Engineer: The target is a carbonic anhydrase from Euryarchaeota: MINDEIEIHPEAFVHEKAFINGKVKIGKNSSIWPFAVLRGDIEKIEIGEGSNVQDNAVLHTDSGKPTIVGNNVVIGHSAVVHGTVIGDNVLIGINATVLSGSRIGNNCIIGAGAVVNENMEIADNSIAVGVPAMVIKRTDERAIERIKKNAQSYIELSKKYKS

The starting antibody Fv, numbered sequentially along each chain, is: VH: QVQLVETGGGLVQPGGSLRLSCEASEISLNYYEDTWVRQAPGKGLEWVSLIYTEGITFLSDSLKGRFTVSRDNSKNTMNLEMNSLRAGDTAVYYCARYESIDNELNAVWGQGTTVTVSS VL: AIQLTQSPSSLSASVGDRVTITCQATHDILGEFNWYQQKPGKAPKLLIYDVDKLQTGVPSRFSGSGFGTTFTFTISSLQPEDIATYFCHQDDGSSSIFGPGTKVEIK

Structure prediction before any mutation:
């Protein structure tokens, strides 16, 4: 039996069809959407403020490698985020995979379908695409604004569901 | 302001090959994304491929195996090699360059080159 | 892969009318989202980038909005020079797709 240590901020939203167990912390204004799976049963999962885990996304961990997600992070539909540390203002594209031991800095975009390999480091202010992910350019104010707008839109949408 | 000029279009029989070139009028020191987009007569826009400054390429899934994109940064050209051409490849082929300048997206398009695949 | 549709496929309106075009995606759009104008015989022209930002030199009667799977393009007061086909567009860094286009005509 897994002993759950789930801490969900009162202003967070967790859809009833999401699955969460183990050591999981979800910050203010963050949202977890239908059929997302967050299993903090090996190492903990922590999600900061204003972040979202979209439909069918999977967050899991490895021994010694918790999953830590910062503030204003968009985790797109069907993404896999596994045993990794992600900074603030990050967009993880639809169907992207972020593997154990990796690190993603602040203000980054991981393209749809991209694979960030195990132990790979993506520096702050990077846009990475492909399999394996390659940094193709630096994020600029346009890209950072897109991340923030997407995160804010999910905060607003989640409030409609909490009615 | 950079200008893009496509060359290499023409009439070709089914099964034939063509090589299109897109020449830029200036060397850019910025990161940019170059694309090929085609438009069949009376139809909409169809993305063909893209290539980044450092040579990373992506092609439309339906065109992989027949088309190849490449770039020579020293000559400031992008090339599209088209093989096993079919009637459905008849189109105007545009090249376009996207780059962020002062947090605004700049998009520059060429005037297009026409490829006609006809028996 | 994401597919885009546009509604309507064509429309006819009078000068001064408000015109609205909707672009629908099969999945949430997290990439760059733009609107293009294309006049007959010409290359496409970028009008709106990043959902709602006007390209420099584009008249203020053009606007865009949207989030998720639904995006809207509006001409607040149609002018004769706005006769064109309008395309929505998404670029996710490794692929790109255009909507099928909406042909706009004057009655």
């Amino acid at each position: 039996m897994i002993n759950d240590e789930i801490e969900i901020h009162p202003e967070a939203f967790v859809h009833e069809k999401a699955f969460i167990n183990g050591k999981v912390k979800i910050g203010k204004n963050s949202s977890i959407w239908p059929f997302a799976v967050l299993r903090g049963d090996i190492e903990k999962i922590e999600i900061g403020e204003g972040s979202n885990v979209q439909d069918n996304a999977v967050l899991h961990t490895d021994s010694g490698k918790p999953t830590i997600v910062g503030n204003n992070v968009v985790i797109g539909h069907s993404a896999v985020v596994h045993g990794t540390v992600i900074g603030d203002n990050v967009l993880i594209g639809i169907n992207a995979t972020v593997l154990s031991g990796s690190r993603i800095g602040n203000n980054c975009i991981i393209g749809a379908g991209a694979v960030v390999n195990e132990n790979m480091e993506i520096a702050d202010n990077s846009i990475a695409v492909g399999v394996p992910a390659m940094v193709i350019k630096r994020t600029d104010e346009r890209a950072i604004e897109r991340i923030k707008k997407n995160a804010q839109s999910y905060i607003e949408l989640s409030k409609k569901y909490k009615s | 302001q950079v200008q893009l000029v496509e060359t290499g279009g023409g009439l070709v029989q089914p099964g034939g090959s063509l090589r299109l070139s897109c020449e830029a009028s200036e060397i850019s020191l910025n990161y940019y994304e170059d694309t090929w987009v085609r438009q069949a007569p009376g139809k909409g826009l169809e993305w063909v491929s893209l290539i980044y400054t450092e040579g990373i390429t992506f092609l439309s899934d339906s065109l992989k195996g027949r088309f190849t994109v490449s770039r020579d940064n020293s000559k400031n050209t992008m090339n599209l090699e088209m093989n096993s051409l079919r009637a459905g490849d008849t189109a105007v082929y545009y090249c376009a360059r996207y780059e962020s300048i002062d947090n605004e997206l700049n998009a520059v398009w060429g005037q297009g080159t026409t490829v006609t695949v006809s028996s | 892969a994401i597919q885009l549709t546009q509604s309507p496929s064509s429309l006819s309106a009078s000068v001064g009318d408000r015109v609205t075009i909707t672009c629908q995606a099969t999945h949430d759009i997290l990439g760059e989202f733009n609107w293009y104008q294309q006049k007959p015989g010409k290359a496409p022209k970028l009008l709106i980038y990043d959902v709602d930002k006007l390209q420099t030199g584009v008249p203020s009667r053009f606007s865009g909005s949207g989030f998720g799977t639904t995006f809207t393009f509006t001409i607040s007061s149609l002018q004769p020079e706005d006769i064109a086909t309008y395309f929505c567009h998404q670029d996710d860094g490794s692929s790109s797709i255009f909507g099928p286009g909406t042909k706009v005509e004057i009655k």

Analyst: Every structure and binding effect here comes from computational prediction, with nothing measured.

Engineer: Up, down or flat: how does heavy Y31I/T57S affect binding?

Analyst: Up, in the prediction. Heavy Y31, in CDR-H1, rests against the target's K137, and isoleucine keeps that contact, so the aromatic ring seems dispensable. Heavy 57 has no lasting hold on the target as threonine or serine. The contacts don't explain the gain, but this variant becomes the template, the design that further replacements build on.

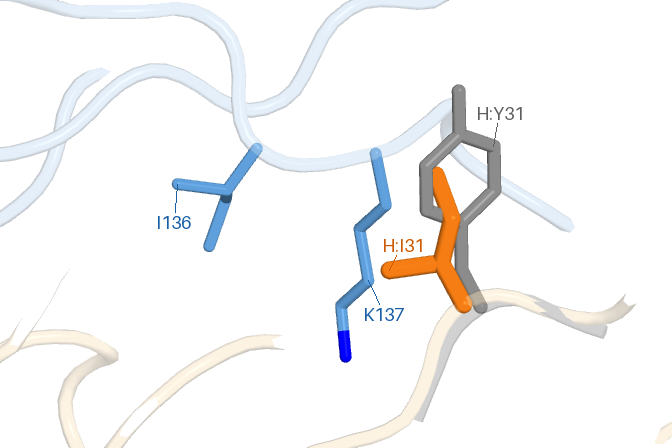
Heavy Y31I is shown near target I136 and K137, with the old side chain gray, the new one orange and target residues blue. In every panel, a dashed line is a polar contact in that particular model; the discussion ignores those that don't recur across predictions.

Engineer: Would you estimate that light K53R/S94Q improves, impairs or maintains binding?

Analyst: It likely impairs it, by a large predicted margin. Light K53, in CDR-L2, forms a salt bridge with target E145, while light S94 grazes target A112 and V129. The variant has no reliable placement on the target. Arginine keeps the charge but changes its shape, and glutamine may need more room than serine. Either could be responsible, and the template stays.

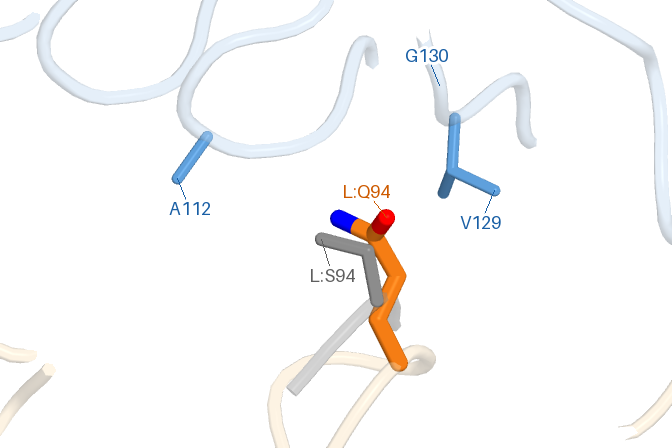
Light S94Q is shown with target A112, V129 and G130.

Engineer: What's the effect of light D28E/D52G?

Analyst: Negative, as modelled. At light 28, in CDR-L1, glutamate preserves aspartate's hydrogen bonds to target H77 and Y154 and adds packing against Y154. Glycine at light 52 gives up a salt bridge to target K149. That loss is a plausible cause, though the replacements aren't tested apart. Neither is kept.

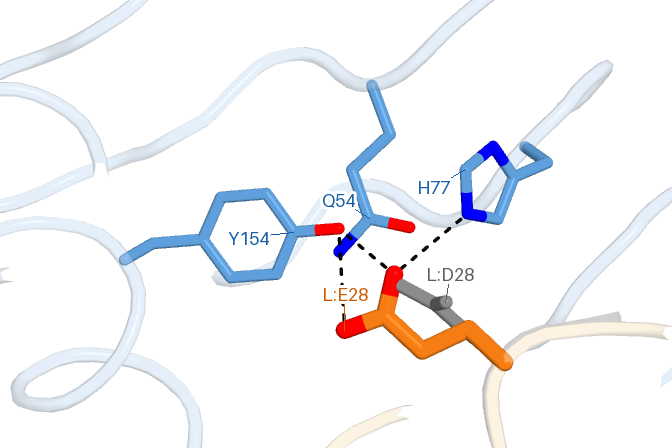
Light D28E is shown with target Q54, H77 and Y154.

Engineer: Does heavy S100E send binding up, down or leave it flat?

Analyst: Sharply down, by prediction. Heavy S100, in CDR-H3, hydrogen-bonds to target D140 and R142, and with glutamate the complex can't be modelled with confidence. A small, neutral hydroxyl can serve an acid and a base together. Glutamate might suit R142, but it probably crowds the site and repels D140. This replacement comes alone, so the loss belongs to it, and serine stays.

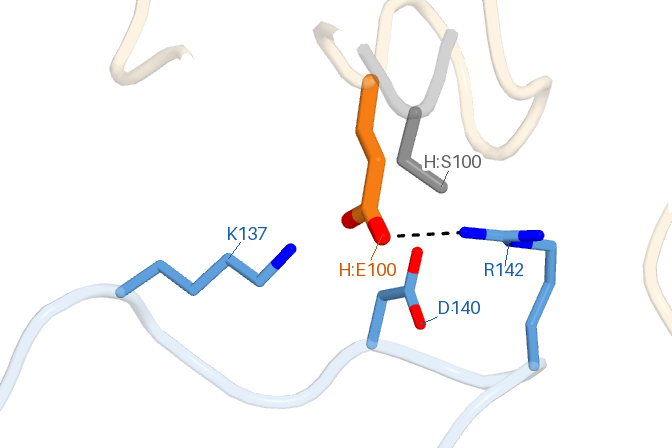
Heavy S100E is shown with target K137, D140 and R142.

Engineer: Is heavy L105Y with light G31D likely to improve, impair or maintain binding?

Analyst: It is expected to impair it severely. Heavy 105 lies against target R142 as either leucine or tyrosine. Light G31 brushes target R146, and aspartate brushes both R146 and L91 without forming a salt bridge. Next door, the backbone hydrogen bond from light L30 switches from target R146 to N150. That suggests CDR-L1 shifts when its glycine gains a side chain, although the bulkier tyrosine could contribute. The template is unchanged.

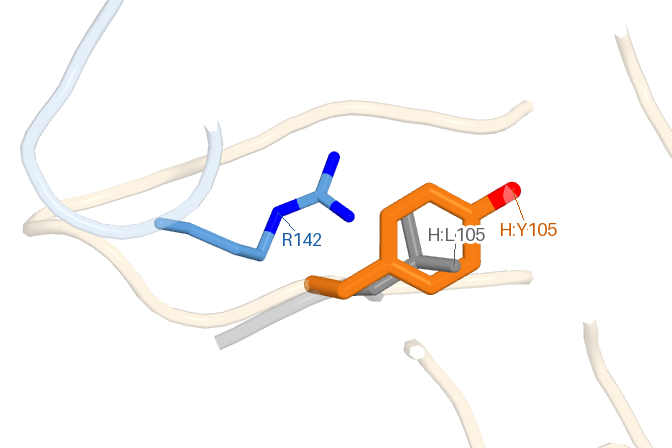
Heavy L105Y is shown with target R142.

Engineer: What's the effect of heavy F58D with light G93S?

Analyst: Negative, and strongly so in the prediction. Heavy F58, in CDR-H2, covers target V129 and G130, and light G93, in CDR-L3, just reaches the same valine. No dependable binding arrangement emerges for the variant. Aspartate is a poor chemical match for that nonpolar patch, and serine may crowd it. Both are dropped.

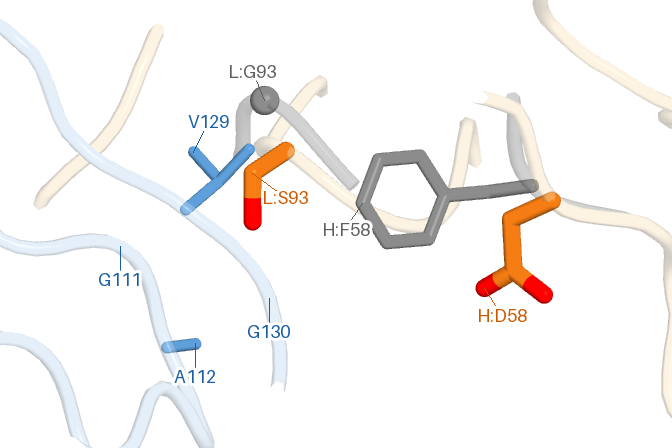
Light G93S and heavy F58D are shown with target G111, A112, V129 and G130, with the variant laid onto the earlier design's pose.

Engineer: Up, down or flat for heavy S100V/N103E?

Analyst: Far down, as computed. Heavy N103, also in CDR-H3, nestles against target E141 and hydrogen-bonds to it, including its backbone. The variant's position on the target is uncertain, so I can only infer the cause. Valine lacks the hydroxyl that heavy S100 offers target D140 and R142, and glutamate brings a longer, acidic side chain toward E141. The template keeps its serine and asparagine.

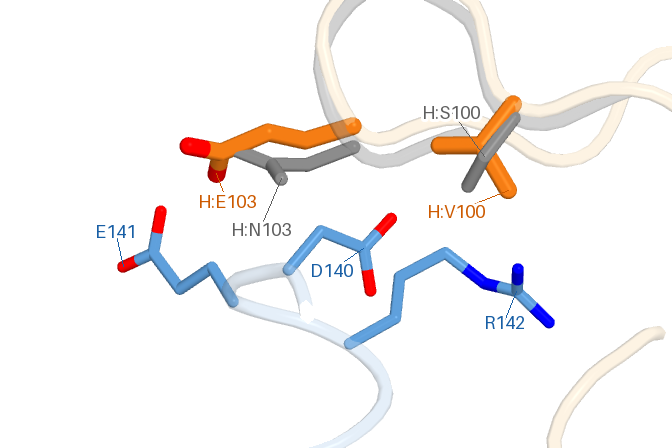
Heavy N103E and S100V are shown with target D140, E141 and R142, with the variant laid onto the earlier design's pose.

Engineer: What's your estimate for heavy F58R with light L30I: improves, impairs or maintains?

Analyst: Likely impairs, with a large modelled drop. Arginine only skims target V129 and I136, where phenylalanine lay against V129 and G130. Light L30 sits among target V74, L91 and I94. Isoleucine keeps L91 but otherwise meets target G93, G111 and A112, and the backbone bond to R146 disappears.

Elsewhere, light E32 loses its salt bridge to target R146, light D92 leaves target A112, and heavy N103 loses a hydrogen bond to target E141. Isoleucine branches closer to the backbone than leucine, which may reseat the loop, but the arginine could matter as much. Neither carries forward.

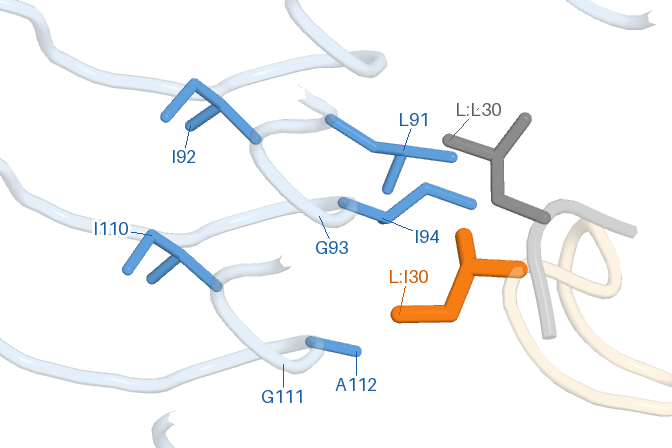
Light L30I is shown with target L91, I92, G93, I94, I110, G111 and A112.

Engineer: How does heavy N103R with light L30Y affect binding?

Analyst: Negatively, with a steep predicted fall. Arginine trades asparagine's hydrogen bonds for a salt bridge with target E141. Tyrosine keeps L91, I94 and the backbone bond to R146, exchanges V74 for G76, and hydrogen-bonds to target Q54. However, light E32 again loses R146, and light D92 loses A112. The longer side chains may make their new contacts at the expense of the surrounding fit, so the template stands.

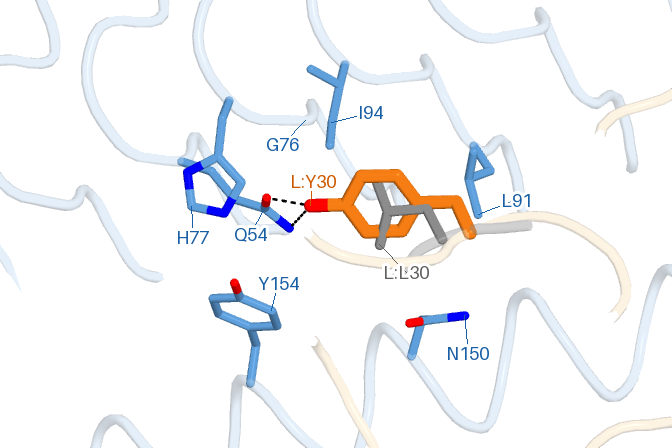
Light L30Y is shown with target Q54, G76, H77, L91, I94, N150 and Y154.

Engineer: Does binding go up, down or stay flat with heavy F58Y/N103S?

Analyst: Well down, in the model, which finds no trustworthy pose. Tyrosine adds a hydroxyl to the ring covering target V129 and G130, where it may lack room or a partner. Serine may be too short to reproduce asparagine's bonds to target E141. Both look mild, and I can't separate their effects. Neither is adopted.

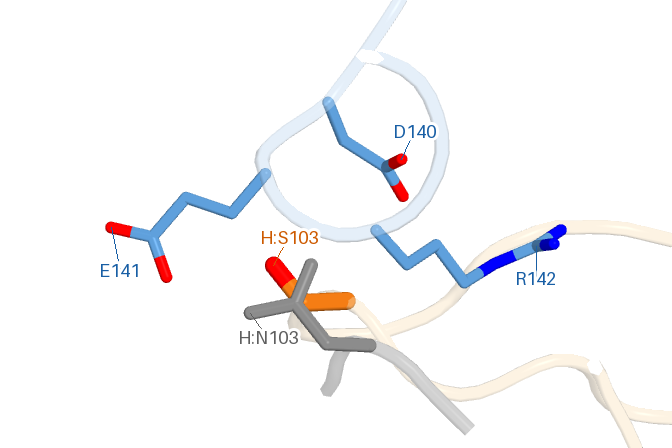
Heavy N103S is shown with target D140, E141 and R142.

Engineer: Should heavy I31D/I56V improve, impair or maintain binding?

Analyst: It likely improves it, according to the prediction. Aspartate stays against target K137, and its charge may complement the lysine, although no salt bridge appears. At heavy 56, in CDR-H2, isoleucine touches target M134, while valine touches both M134 and I136. The smaller side chain may settle better against this hydrophobic strand. The credit belongs to the pair, and this is the new template.

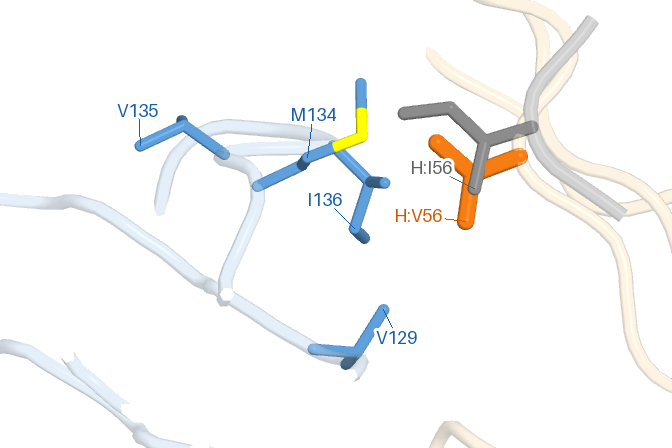
Heavy I56V is shown with target V129, M134, V135 and I136.

Engineer: What's the effect of heavy D31E/N103D?

Analyst: Neutral, as predicted. Glutamate keeps the contact with target K137 and adds a hydrogen bond to the backbone of R138. Aspartate, shaped much like asparagine, retains the packing and backbone bond at target E141, but loses the other hydrogen bond there and sits near the like charge of target D140. Gain and cost may cancel, or both may be small. The template keeps heavy D31 and N103.

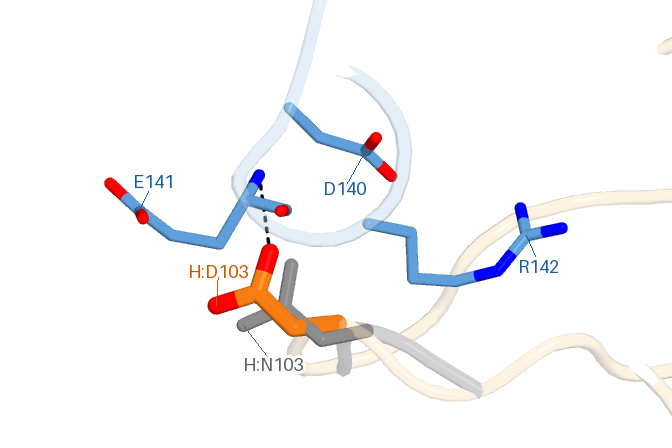
Heavy N103D is shown with target D140, E141 and R142.

Engineer: Up, down or flat with heavy E54K?

Analyst: Up, as computed. Glutamate at this CDR-H2 position has no persistent target contact, whereas lysine lies against target I136. Light E32 also gains packing against target R146. Lysine forms no salt bridge, so its hydrocarbon stretch may be what helps, by covering the isoleucine. This replacement earns the gain alone and joins the template.

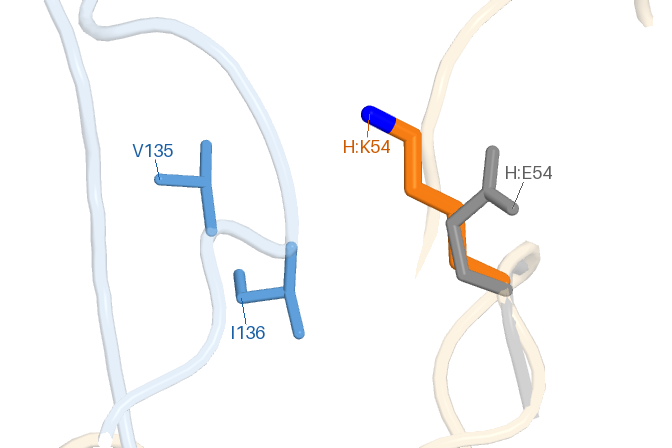
Heavy E54K is shown with target V135 and I136.

Engineer: Do you expect light Y49M to improve, impair or maintain binding?

Analyst: It likely impairs it, going by the model. This framework position makes only glancing contact with target R142, as tyrosine or methionine, so the contacts don't explain the drop. The ring may support neighbors such as light D50, which forms a salt bridge with R142. Tyrosine stays.

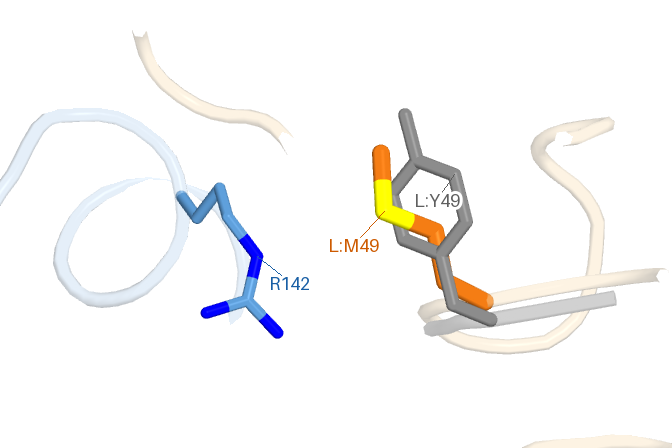
Light Y49M is shown with target R142.

Engineer: What does heavy Y52N with light L30W do?

Analyst: Negative, with a heavy predicted loss and no credible docking arrangement. Heavy Y52 spans target V129 and I136, a nonpolar surface that small, polar asparagine would probably cover poorly. Tryptophan may be too large for leucine's place among target V74, L91 and I94. Either could account for it, and neither is kept.

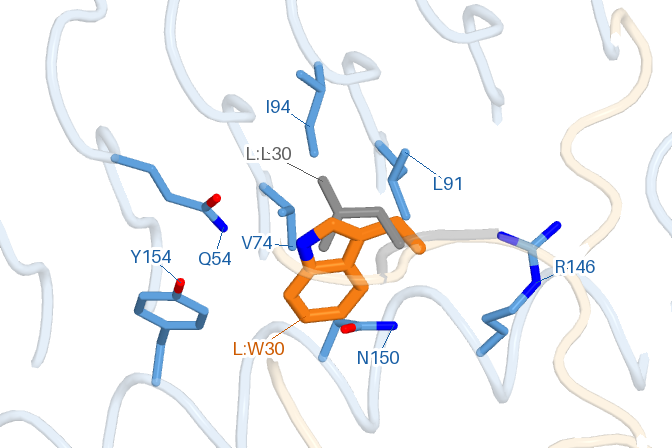
Light L30W is shown with target Q54, V74, L91, I94, R146, N150 and Y154, with the variant laid onto the earlier design's pose.

Engineer: Which design is best overall?

Analyst: The template carrying heavy Y31D/E54K/I56V/T57S, with the light chain unchanged. Its modelled interface is confident, and it is predicted to bind far better than the start: VH: QVQLVETGGGLVQPGGSLRLSCEASEISLNDYEDTWVRQAPGKGLEWVSLIYTKGVSFLSDSLKGRFTVSRDNSKNTMNLEMNSLRAGDTAVYYCARYESIDNELNAVWGQGTTVTVSS VL: AIQLTQSPSSLSASVGDRVTITCQATHDILGEFNWYQQKPGKAPKLLIYDVDKLQTGVPSRFSGSGFGTTFTFTISSLQPEDIATYFCHQDDGSSSIFGPGTKVEIK

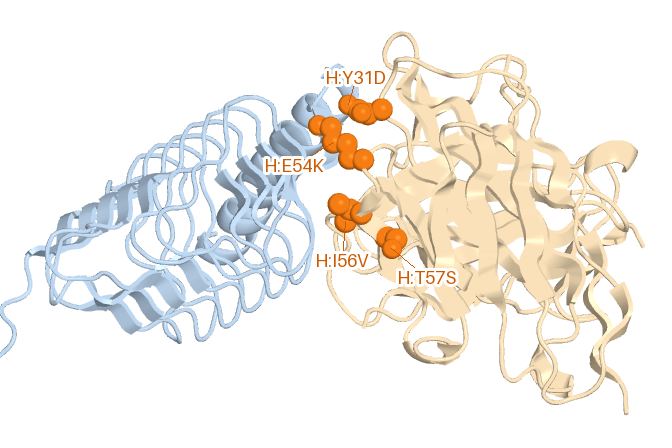
The whole final complex is shown with the target pale blue, the binder pale orange and side chains that differ from the start as orange spheres.

Engineer: What does this target want from a binder?

Analyst: The predictions favor nonpolar cover for target V129, G130, M134 and I136, supplied by aromatic heavy Y52 and F58, compact V56 and the long chain of K54. Heavy 31, beside target K137, accepts varied side chains, including acids. Light 30 appears to suit leucine among target V74, L91 and I94, since every variant replacing it fares far worse, though always alongside another replacement.

Around target D140, E141 and R142, they favor small, neutral serine at heavy 100, an asparagine-sized polar residue at heavy 103 and leucine at heavy 105. The target's charged helix is met by light E32 at R142 and R146, light D50 at R142 and light K53 at E145. Light D52 seems worth keeping, although its bridge to K149 is absent from the final model. Light D28, F67 and D92 extend the interface to target H77, S153, Y154 and A112.

The clearest things to avoid are glutamate at heavy 100 and methionine at light 49. Paired replacements also counsel against charge at heavy 58, long side chains at heavy 103, and extra bulk at light 30, 31, 93 or 94. The predicted gains come from adjusting CDR-H1 and CDR-H2 while leaving CDR-H3 and the light chain intact.